The binder covered a patch of β-sheet and its adjoining loops on an Lrp/AsnC family transcriptional regulator from the TACK group of archaea. The strands presented tyrosines, aliphatic side chains and charges of both signs, while the loops offered a greasy stretch and exposed backbone.

The target: METGYILFSLKPGQKKDFILRIRKVKHVKEARLVLGNWDAIAKVEAEDVKELEKVFFNNIDKIPGLASSRLYIKACPRTRK

The starting design, a 71-residue helical minibinder: SLEELRAQVRLHLEILFGERVADEPMARVAEEGGTRESFERMLRFVKENASPERAEVVSNLEAMIEDFFSQ

Predicted complex (target, then binder):
Amino acid sequence: METGYILFSLKPGQKKDFILRIRKVKHVKEARLVLGNWDAIAKVEAEDVKELEKVFFNNIDKIPGLASSRLYIKACPRTRK
Amino acid sequence: SLEELRAQVRLHLEILFGERVADEPMARVAEEGGTRESFERMLRFVKENASPERAEVVSNLEAMIEDFFSQ
Repeated sequence: METGYILFSLKPGQKKDFILRIRKVKHVKEARLVLGNWDAIAKVEAEDVKELEKVFFNNIDKIPGLASSRLYIKACPRTRK
Repeated sequence: SLEELRAQVRLHLEILFGERVADEPMARVAEEGGTRESFERMLRFVKENASPERAEVVSNLEAMIEDFFSQ
């Protein structure tokens, strides 16, 4: 199980429609509008990193109203040496 | 609203520290009354402990708090 977070910058006037659509995407656990440098955040859970990237690039990245996005995968797998 | 701010802050802390660790600073902010000062103390903790790789997330968190309390 892997968790990822996506920050979104949205086109003007698209916030409400975007948030309603993103909440319906499979694997999206939570989505909210935010203050500050970004417009929205989504929390996504999937079986592994490959599936997280699929959801991001195939489903989420194609939702109308998106201007830009940034994916953060849950912090800190142990580093092996 | 303050409730919405707390939810947004929690999600950013989860990016930085993971879900379990995020509970501690959120509980501290709630305990201190959710004031600007309580969030500023949280930001100091975050800046001291967050990975440099995620400095943008810390900056977003700081901007979010500033936006909320500057209206």

The binder met this surface mainly through its first and fourth helices. Each candidate carried one or more swaps in the binder and was compared with the reference, the best design up to that point. All structures and changes in binding described here were predicted by computation, and none was measured.

The first candidate changed glutamine 8 to leucine and leucine 11 to histidine, both in helix 1. The predicted effect was strongly negative, with no reliable binding pose. Gln8 had hydrogen-bonded to the backbone of the target's Leu33 and Leu35, which a leucine side chain cannot do. Leu11 had rested against the target's Glu30, Ile41 and Lys43, where a polar ring may fit poorly. Either swap could have been responsible.

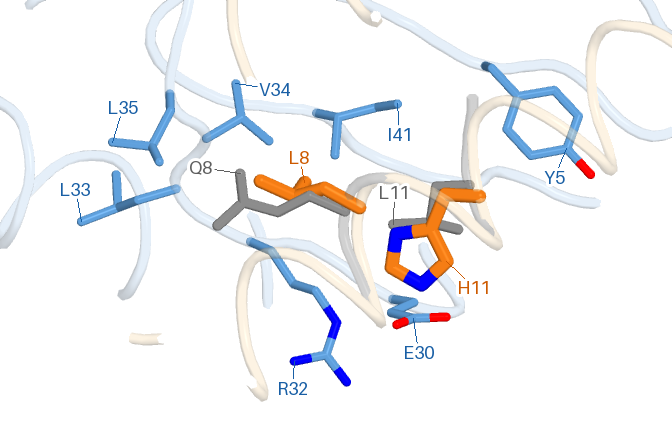
Leu8 and His11 overlaid on the earlier pose near the target's Leu33, Leu35 and Ile41, with old side chains gray, new ones orange and target residues blue. These views use one predicted model apiece and draw its polar contacts as dashes; only those that persist from model to model count as bonds in the text.

Swapping arginine 10 to lysine had an essentially neutral predicted effect, and the reference stayed. Arg10 had formed a salt bridge with the target's Glu30 while sitting near the like-charged Arg32. Lysine made no lasting contact, so losing the attraction and the repulsion may have balanced out.

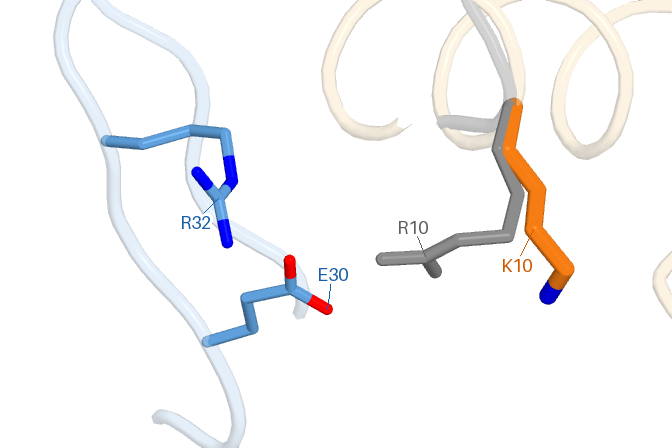
Arginine 10 to lysine, beside the target's Glu30 and Arg32.

Alanine 30 to glycine, in helix 2, came with serine 59 to aspartate, in helix 4. Their predicted effect was positive, and this became the reference. The contacts did not explain why: binder position 30 stayed off the interface, and position 59 only grazed the target's Asn37 before and after.

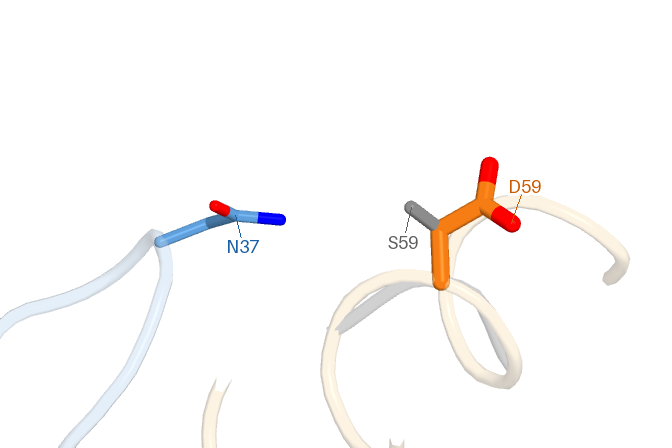
Serine 59 to aspartate, near the target's Asn37.

For asparagine 60 to glutamine, in helix 4, the predicted effect was positive, and the swap was carried forward. Asparagine had hydrogen-bonded to the target's Asn37 and Trp38. Glutamine, one methylene longer, bonded to the backbone of Leu35, Asn37 and Trp38 and lay against Gly36 as well as Trp38. The extra reach probably let its amide engage more of this loop.

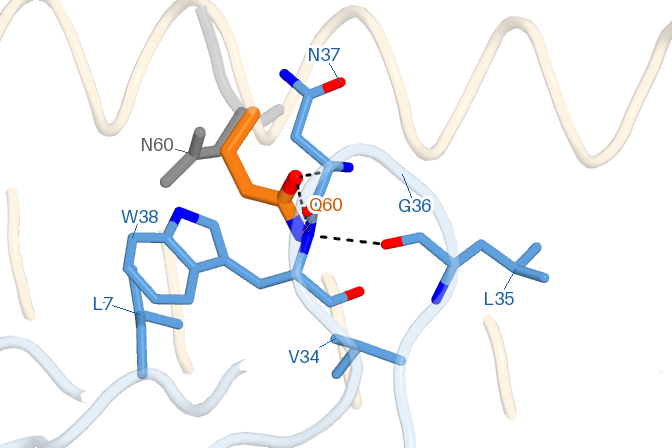
Asparagine 60 to glutamine, along the target's loop from Val34 to Trp38.

The next candidate combined glutamine 8 to asparagine, arginine 54 to phenylalanine, methionine 64 to leucine and aspartate 67 to serine. The predicted effect was sharply negative. Asn8 still bonded to target backbone, and Leu64 still touched the target's Leu35. However, Phe54 lost arginine's hydrogen bond to the backbone of the target's Ile73, and Ser67 lost aspartate's to Gly36. Those losses were plausible causes, though neither was tested alone.

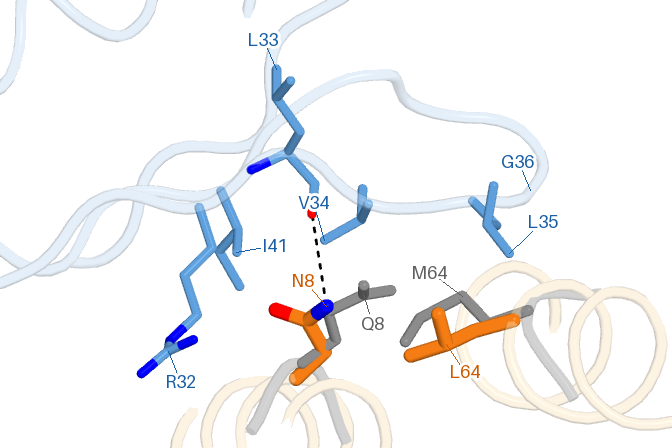
Glutamine 8 to asparagine and methionine 64 to leucine, around the target's Leu33, Val34 and Leu35.

Leucine 11 to arginine, glutamate 14 to glutamine, aspartate 59 to asparagine and aspartate 67 to asparagine together had a strongly negative predicted effect. No dependable pose emerged. The swaps put a positive charge near the target's Arg32 and Lys43 and removed the acid through which binder Glu14 had paired with Lys43, so electrostatics may have contributed.

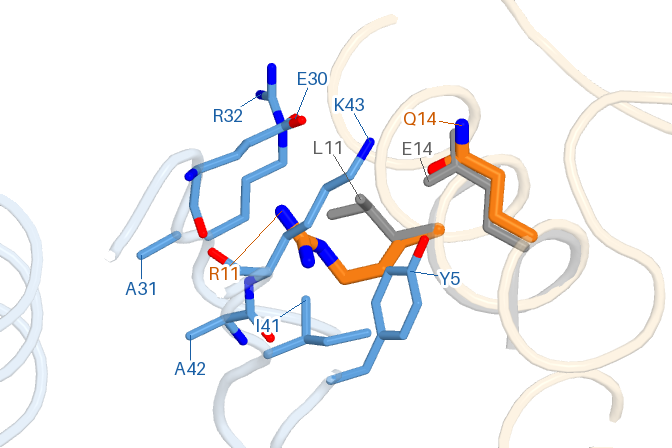
Arg11 and Gln14 overlaid on the earlier pose, near the target's Tyr5, Arg32 and Lys43.

With leucine 5 to threonine and isoleucine 15 to leucine, both in helix 1, the predicted effect was heavily negative. Position 5 gave up a faint touch on the target's Leu35. Leu15 kept isoleucine's contacts with the target's Tyr5 and Tyr72 and also reached its Leu7. Elsewhere, binder His12 and Phe68 lost their packing, hinting that the fit had shifted.

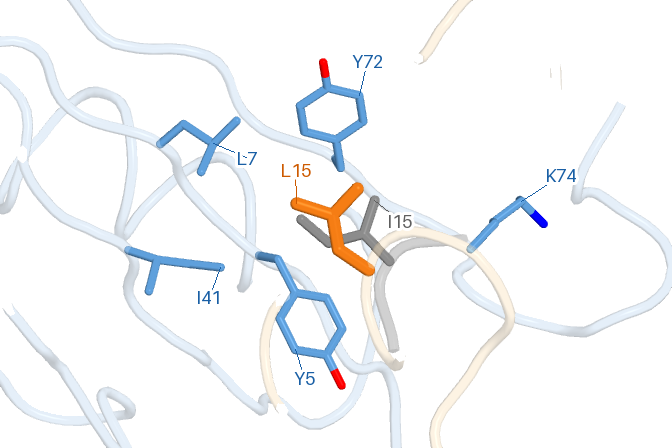
Isoleucine 15 to leucine, among the target's Tyr5, Leu7 and Tyr72.

Pairing leucine 11 to phenylalanine with leucine 16 to lysine gave a strongly negative predicted effect and no trustworthy pose. The ring added bulk over the target's Ile41, while lysine put a charge at a helix 1 position that had made no steady target contact. The pair could not show which mattered more.

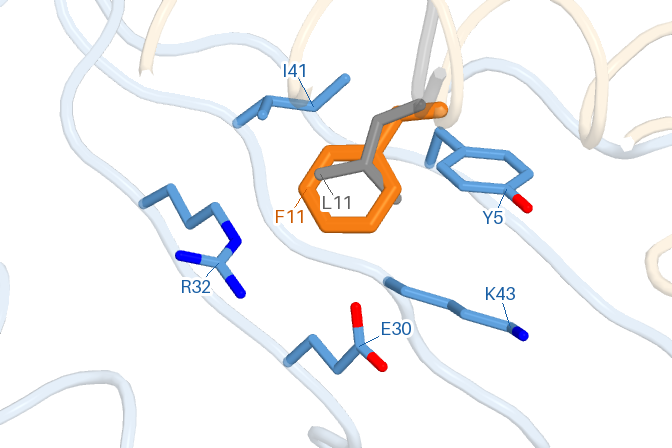
Leucine 11 to phenylalanine, near the target's Glu30, Ile41 and Lys43.

Leucine 16 to arginine was then tried alone. Its predicted effect was strongly negative, and the model could not place the binder with confidence. Since Leu16 had no stable contact to lose, the interface offered no direct explanation. The leucine may have supported the binder's own hydrophobic packing, which a charge would disturb.

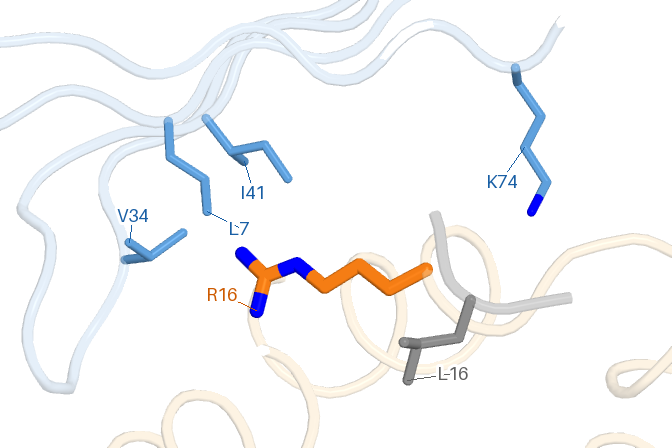
Arg16 overlaid on the earlier pose, with the target's Leu7, Val34, Ile41 and Lys74.

Another candidate carried alanine 7 to leucine, leucine 11 to serine, glutamate 14 to lysine and glutamate 56 to aspartate. The predicted effect was severely negative, again without a credible pose. Serine removed most of the hydrophobic side chain at position 11, Lys14 would face the target's like-charged Lys43, and Asp56 shortened the acid that had reached the target's Arg70. Their shares could not be separated.

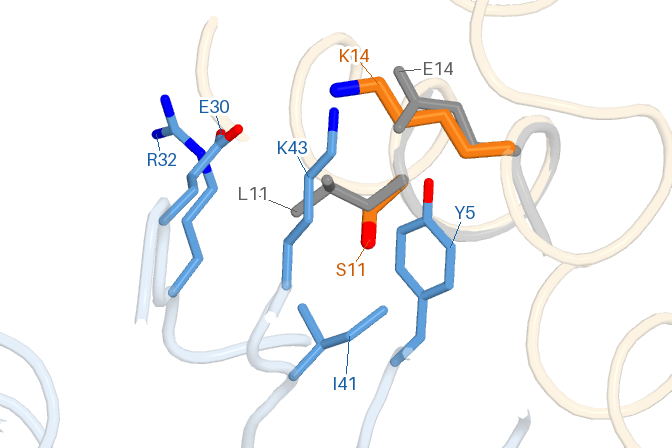
Ser11 and Lys14 overlaid on the earlier pose, near the target's Tyr5, Ile41 and Lys43.

On its own, glutamate 56 to leucine had a large negative predicted effect. This helix 4 glutamate had formed a salt bridge with the target's Arg70. Leucine still lay against the arginine but could not pair with its charge, suggesting that touch alone was a poor substitute.

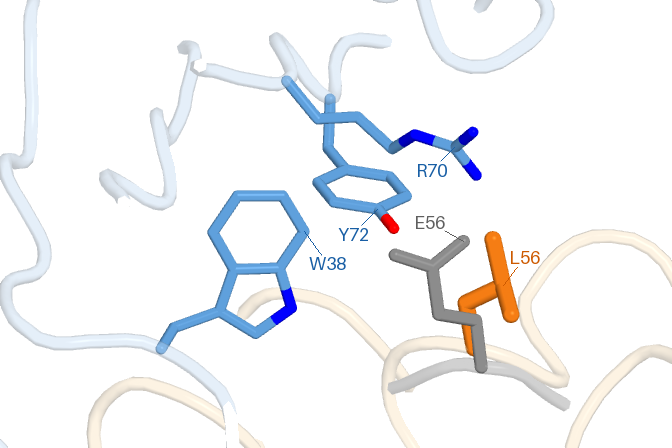
Glutamate 56 to leucine, beside the target's Trp38, Arg70 and Tyr72.

Leucine 11 to phenylalanine returned as a single swap, and the predicted effect was negative. The ring kept leucine's partners and added the target's Tyr5. Meanwhile, binder Ala7 lost contact with the target's Arg32, and binder Arg10 lost its salt bridge to Glu30. The larger side chain seemed to fit at its neighbors' expense.

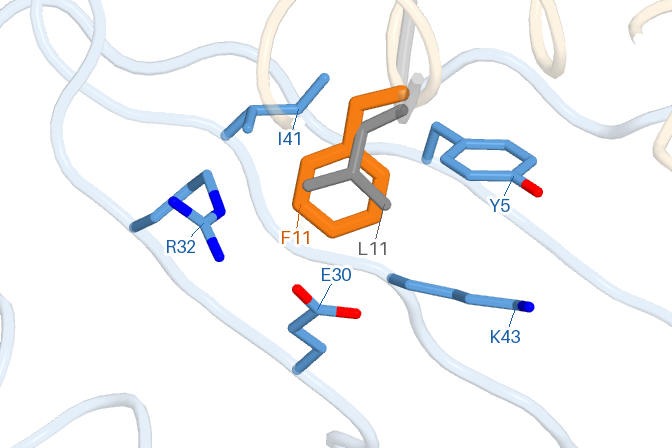
Leucine 11 to phenylalanine, with the target's Tyr5, Glu30, Arg32 and Ile41.

Leucine 11 to isoleucine, leucine 16 to glutamate, glutamate 19 to leucine and glutamate 56 to arginine came as a set. The predicted effect was strongly negative, leaving no convincing pose. Glu19, in the loop after helix 1, had paired with the target's Lys43, and Glu56 with its Arg70. The set removed one acid, reversed the other's charge and again put a charge at position 16, any of which could have hurt.

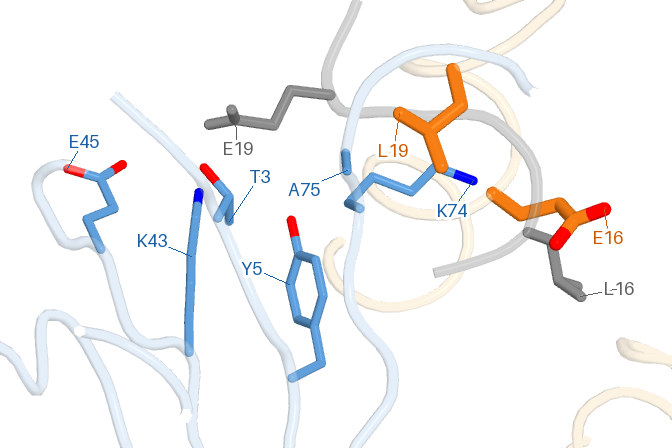
Leu19 and Glu16 overlaid on the earlier pose, near the target's Lys43, Glu45 and Lys74.

Next came alanine 7 to leucine, glutamine 8 to asparagine, glutamate 37 to alanine and glutamate 53 to glutamine. The predicted effect was positive, and all four entered the reference. Binder Leu7 offered a larger side chain to the target's Arg32. Asn8 also leaned on Arg32, stayed against Val34 and moved its backbone hydrogen bond from Leu35 to Leu33. Binder positions 37 and 53 made no steady contact, so helix 1 was the likelier source of the gain, though no swap was isolated. Both helix 1 swaps had appeared in losing candidates, showing how little a combination says about each member.

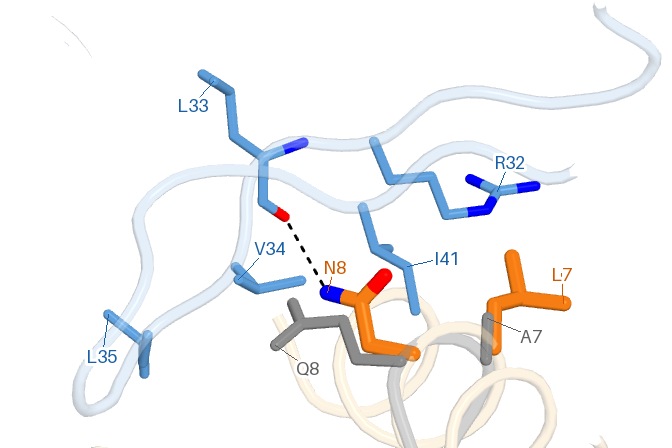
Alanine 7 to leucine and glutamine 8 to asparagine, by the target's Arg32, Leu33 and Val34.

Taking glutamine 60 to asparagine restored the original residue, with a strongly negative predicted effect. The shorter amide kept its backbone bonds to the target's Asn37 and Trp38 but lost the bond to Leu35 and the contact with Gly36. This supported the idea that reach mattered here.

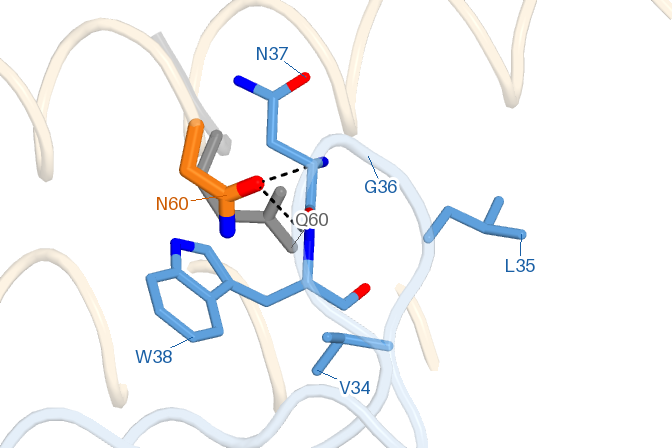
Glutamine 60 to asparagine, beside the target's Leu35, Gly36, Asn37 and Trp38.

Phenylalanine 45 to tyrosine with aspartate 67 to glutamine was about neutral in predicted effect, and neither was kept. Binder position 45, in helix 3, stayed off the interface. Like aspartate, Gln67 touched the target's Leu35 and bonded to the Gly36 backbone, suggesting that this site did not require a charge.

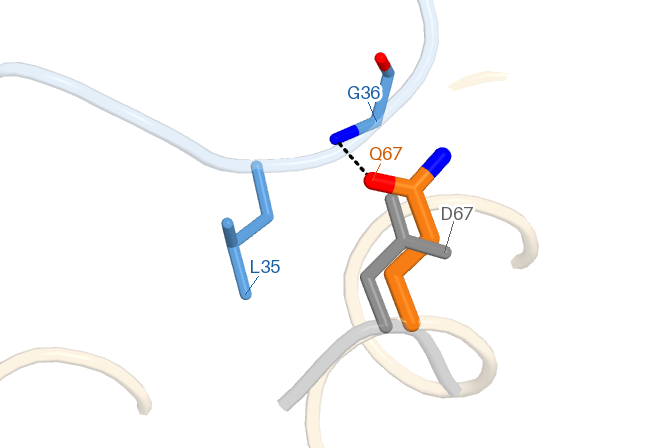
Aspartate 67 to glutamine, next to the target's Leu35 and Gly36.

For glutamate 14 to glutamine plus isoleucine 15 to valine, the predicted effect was strongly negative. Gln14 kept the hydrogen bond to the target's Tyr5 but lost the salt bridge to Lys43. Val15 still touched the target's Tyr5 and Tyr72 with a smaller side chain. The missing charge was the most visible difference, though looser packing may have added to it.

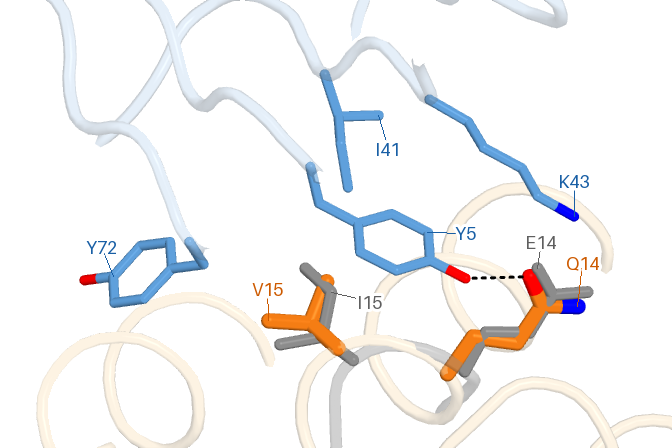
Glutamate 14 to glutamine and isoleucine 15 to valine, with the target's Tyr5, Lys43 and Tyr72.

Changing leucine 11 to tryptophan had a large negative predicted effect. The indole spread beyond leucine's footprint onto the target's Tyr5, Arg32 and Ala42, but binder Glu14 lost its salt bridge to Lys43 and binder His12 left Ile41. As with phenylalanine, a broader contact apparently crowded out useful ones nearby.

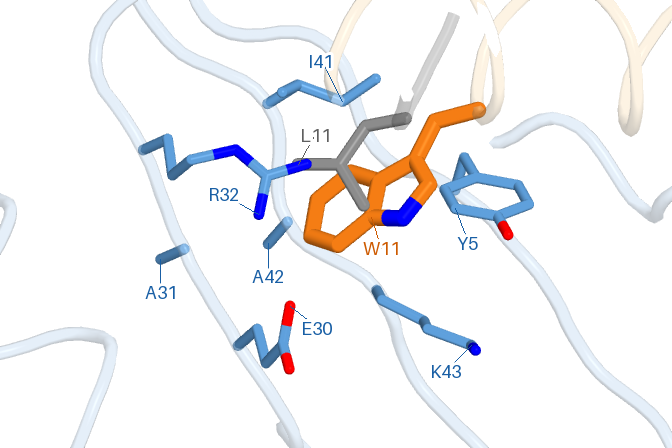
Leucine 11 to tryptophan, over the target's Tyr5, Arg32, Ile41 and Lys43.

A further candidate joined glutamate 56 to glutamine, aspartate 59 to leucine, phenylalanine 68 to valine and glutamine 71 to leucine. The predicted effect was strongly negative. Gln56 made only a hydrogen bond to the target's Arg70, losing the salt bridge and the bond to Tyr72. Val68 no longer reached the target's Leu35, and binder Met64 left it too. Positions 59 and 71 had been marginal contacts, so the changes at 56 and 68 were likelier causes.

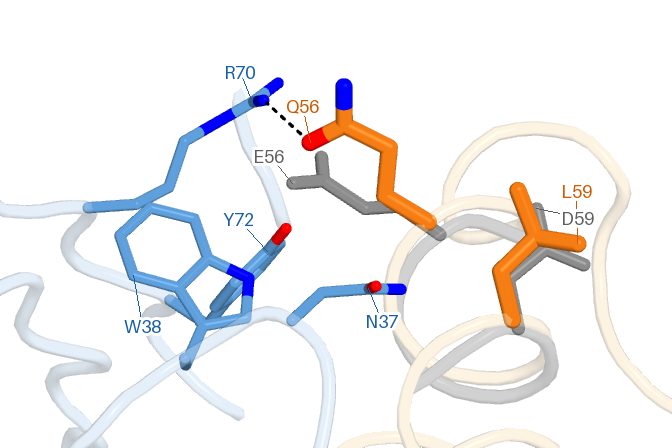
Glutamate 56 to glutamine and aspartate 59 to leucine, near the target's Asn37, Arg70 and Tyr72.

The best design overall carried Leu7, Asn8, Gly30, Ala37, Gln53, Asp59 and Gln60 in place of the original residues. Its interface was confidently modelled, and its predicted binding was far better than the starting design's.

Its sequence: SLEELRLNVRLHLEILFGERVADEPMARVGEEGGTRASFERMLRFVKENASPQRAEVVDQLEAMIEDFFSQ

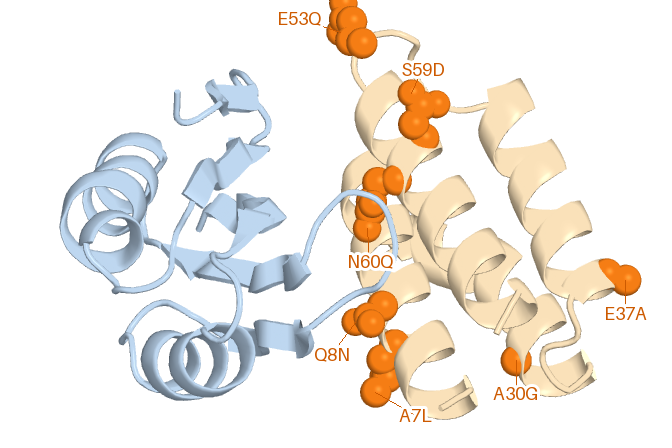
The final complex, with the target pale blue, the binder pale orange and side chains that differ from the start as orange spheres.

On the target's sheet, the predictions favored leucine at binder position 11, over Ile41, and isoleucine at 15, between Tyr5 and Tyr72. They also favored acids facing the sheet's positive charges: glutamate at 56 for Arg70 and, less cleanly tested, at 14 and 19 for Lys43.

Along the target's stretch from Leu33 to Trp38, they favored polar side chains able to reach the backbone, most clearly glutamine at binder position 60. Asparagine at 8 worked in a set with leucine at 7, and either aspartate or glutamine appeared to serve at 67. The best model also kept binder Met64 and Phe68 against the target's Leu35, and binder Arg54 bonded to the backbone of its Ile73.

The predictions argued against aromatic bulk at position 11, a shorter amide at 60, removing the acids that paired with the target's lysine and arginine, and putting a charge at 16, even though that position made no steady contact with the target.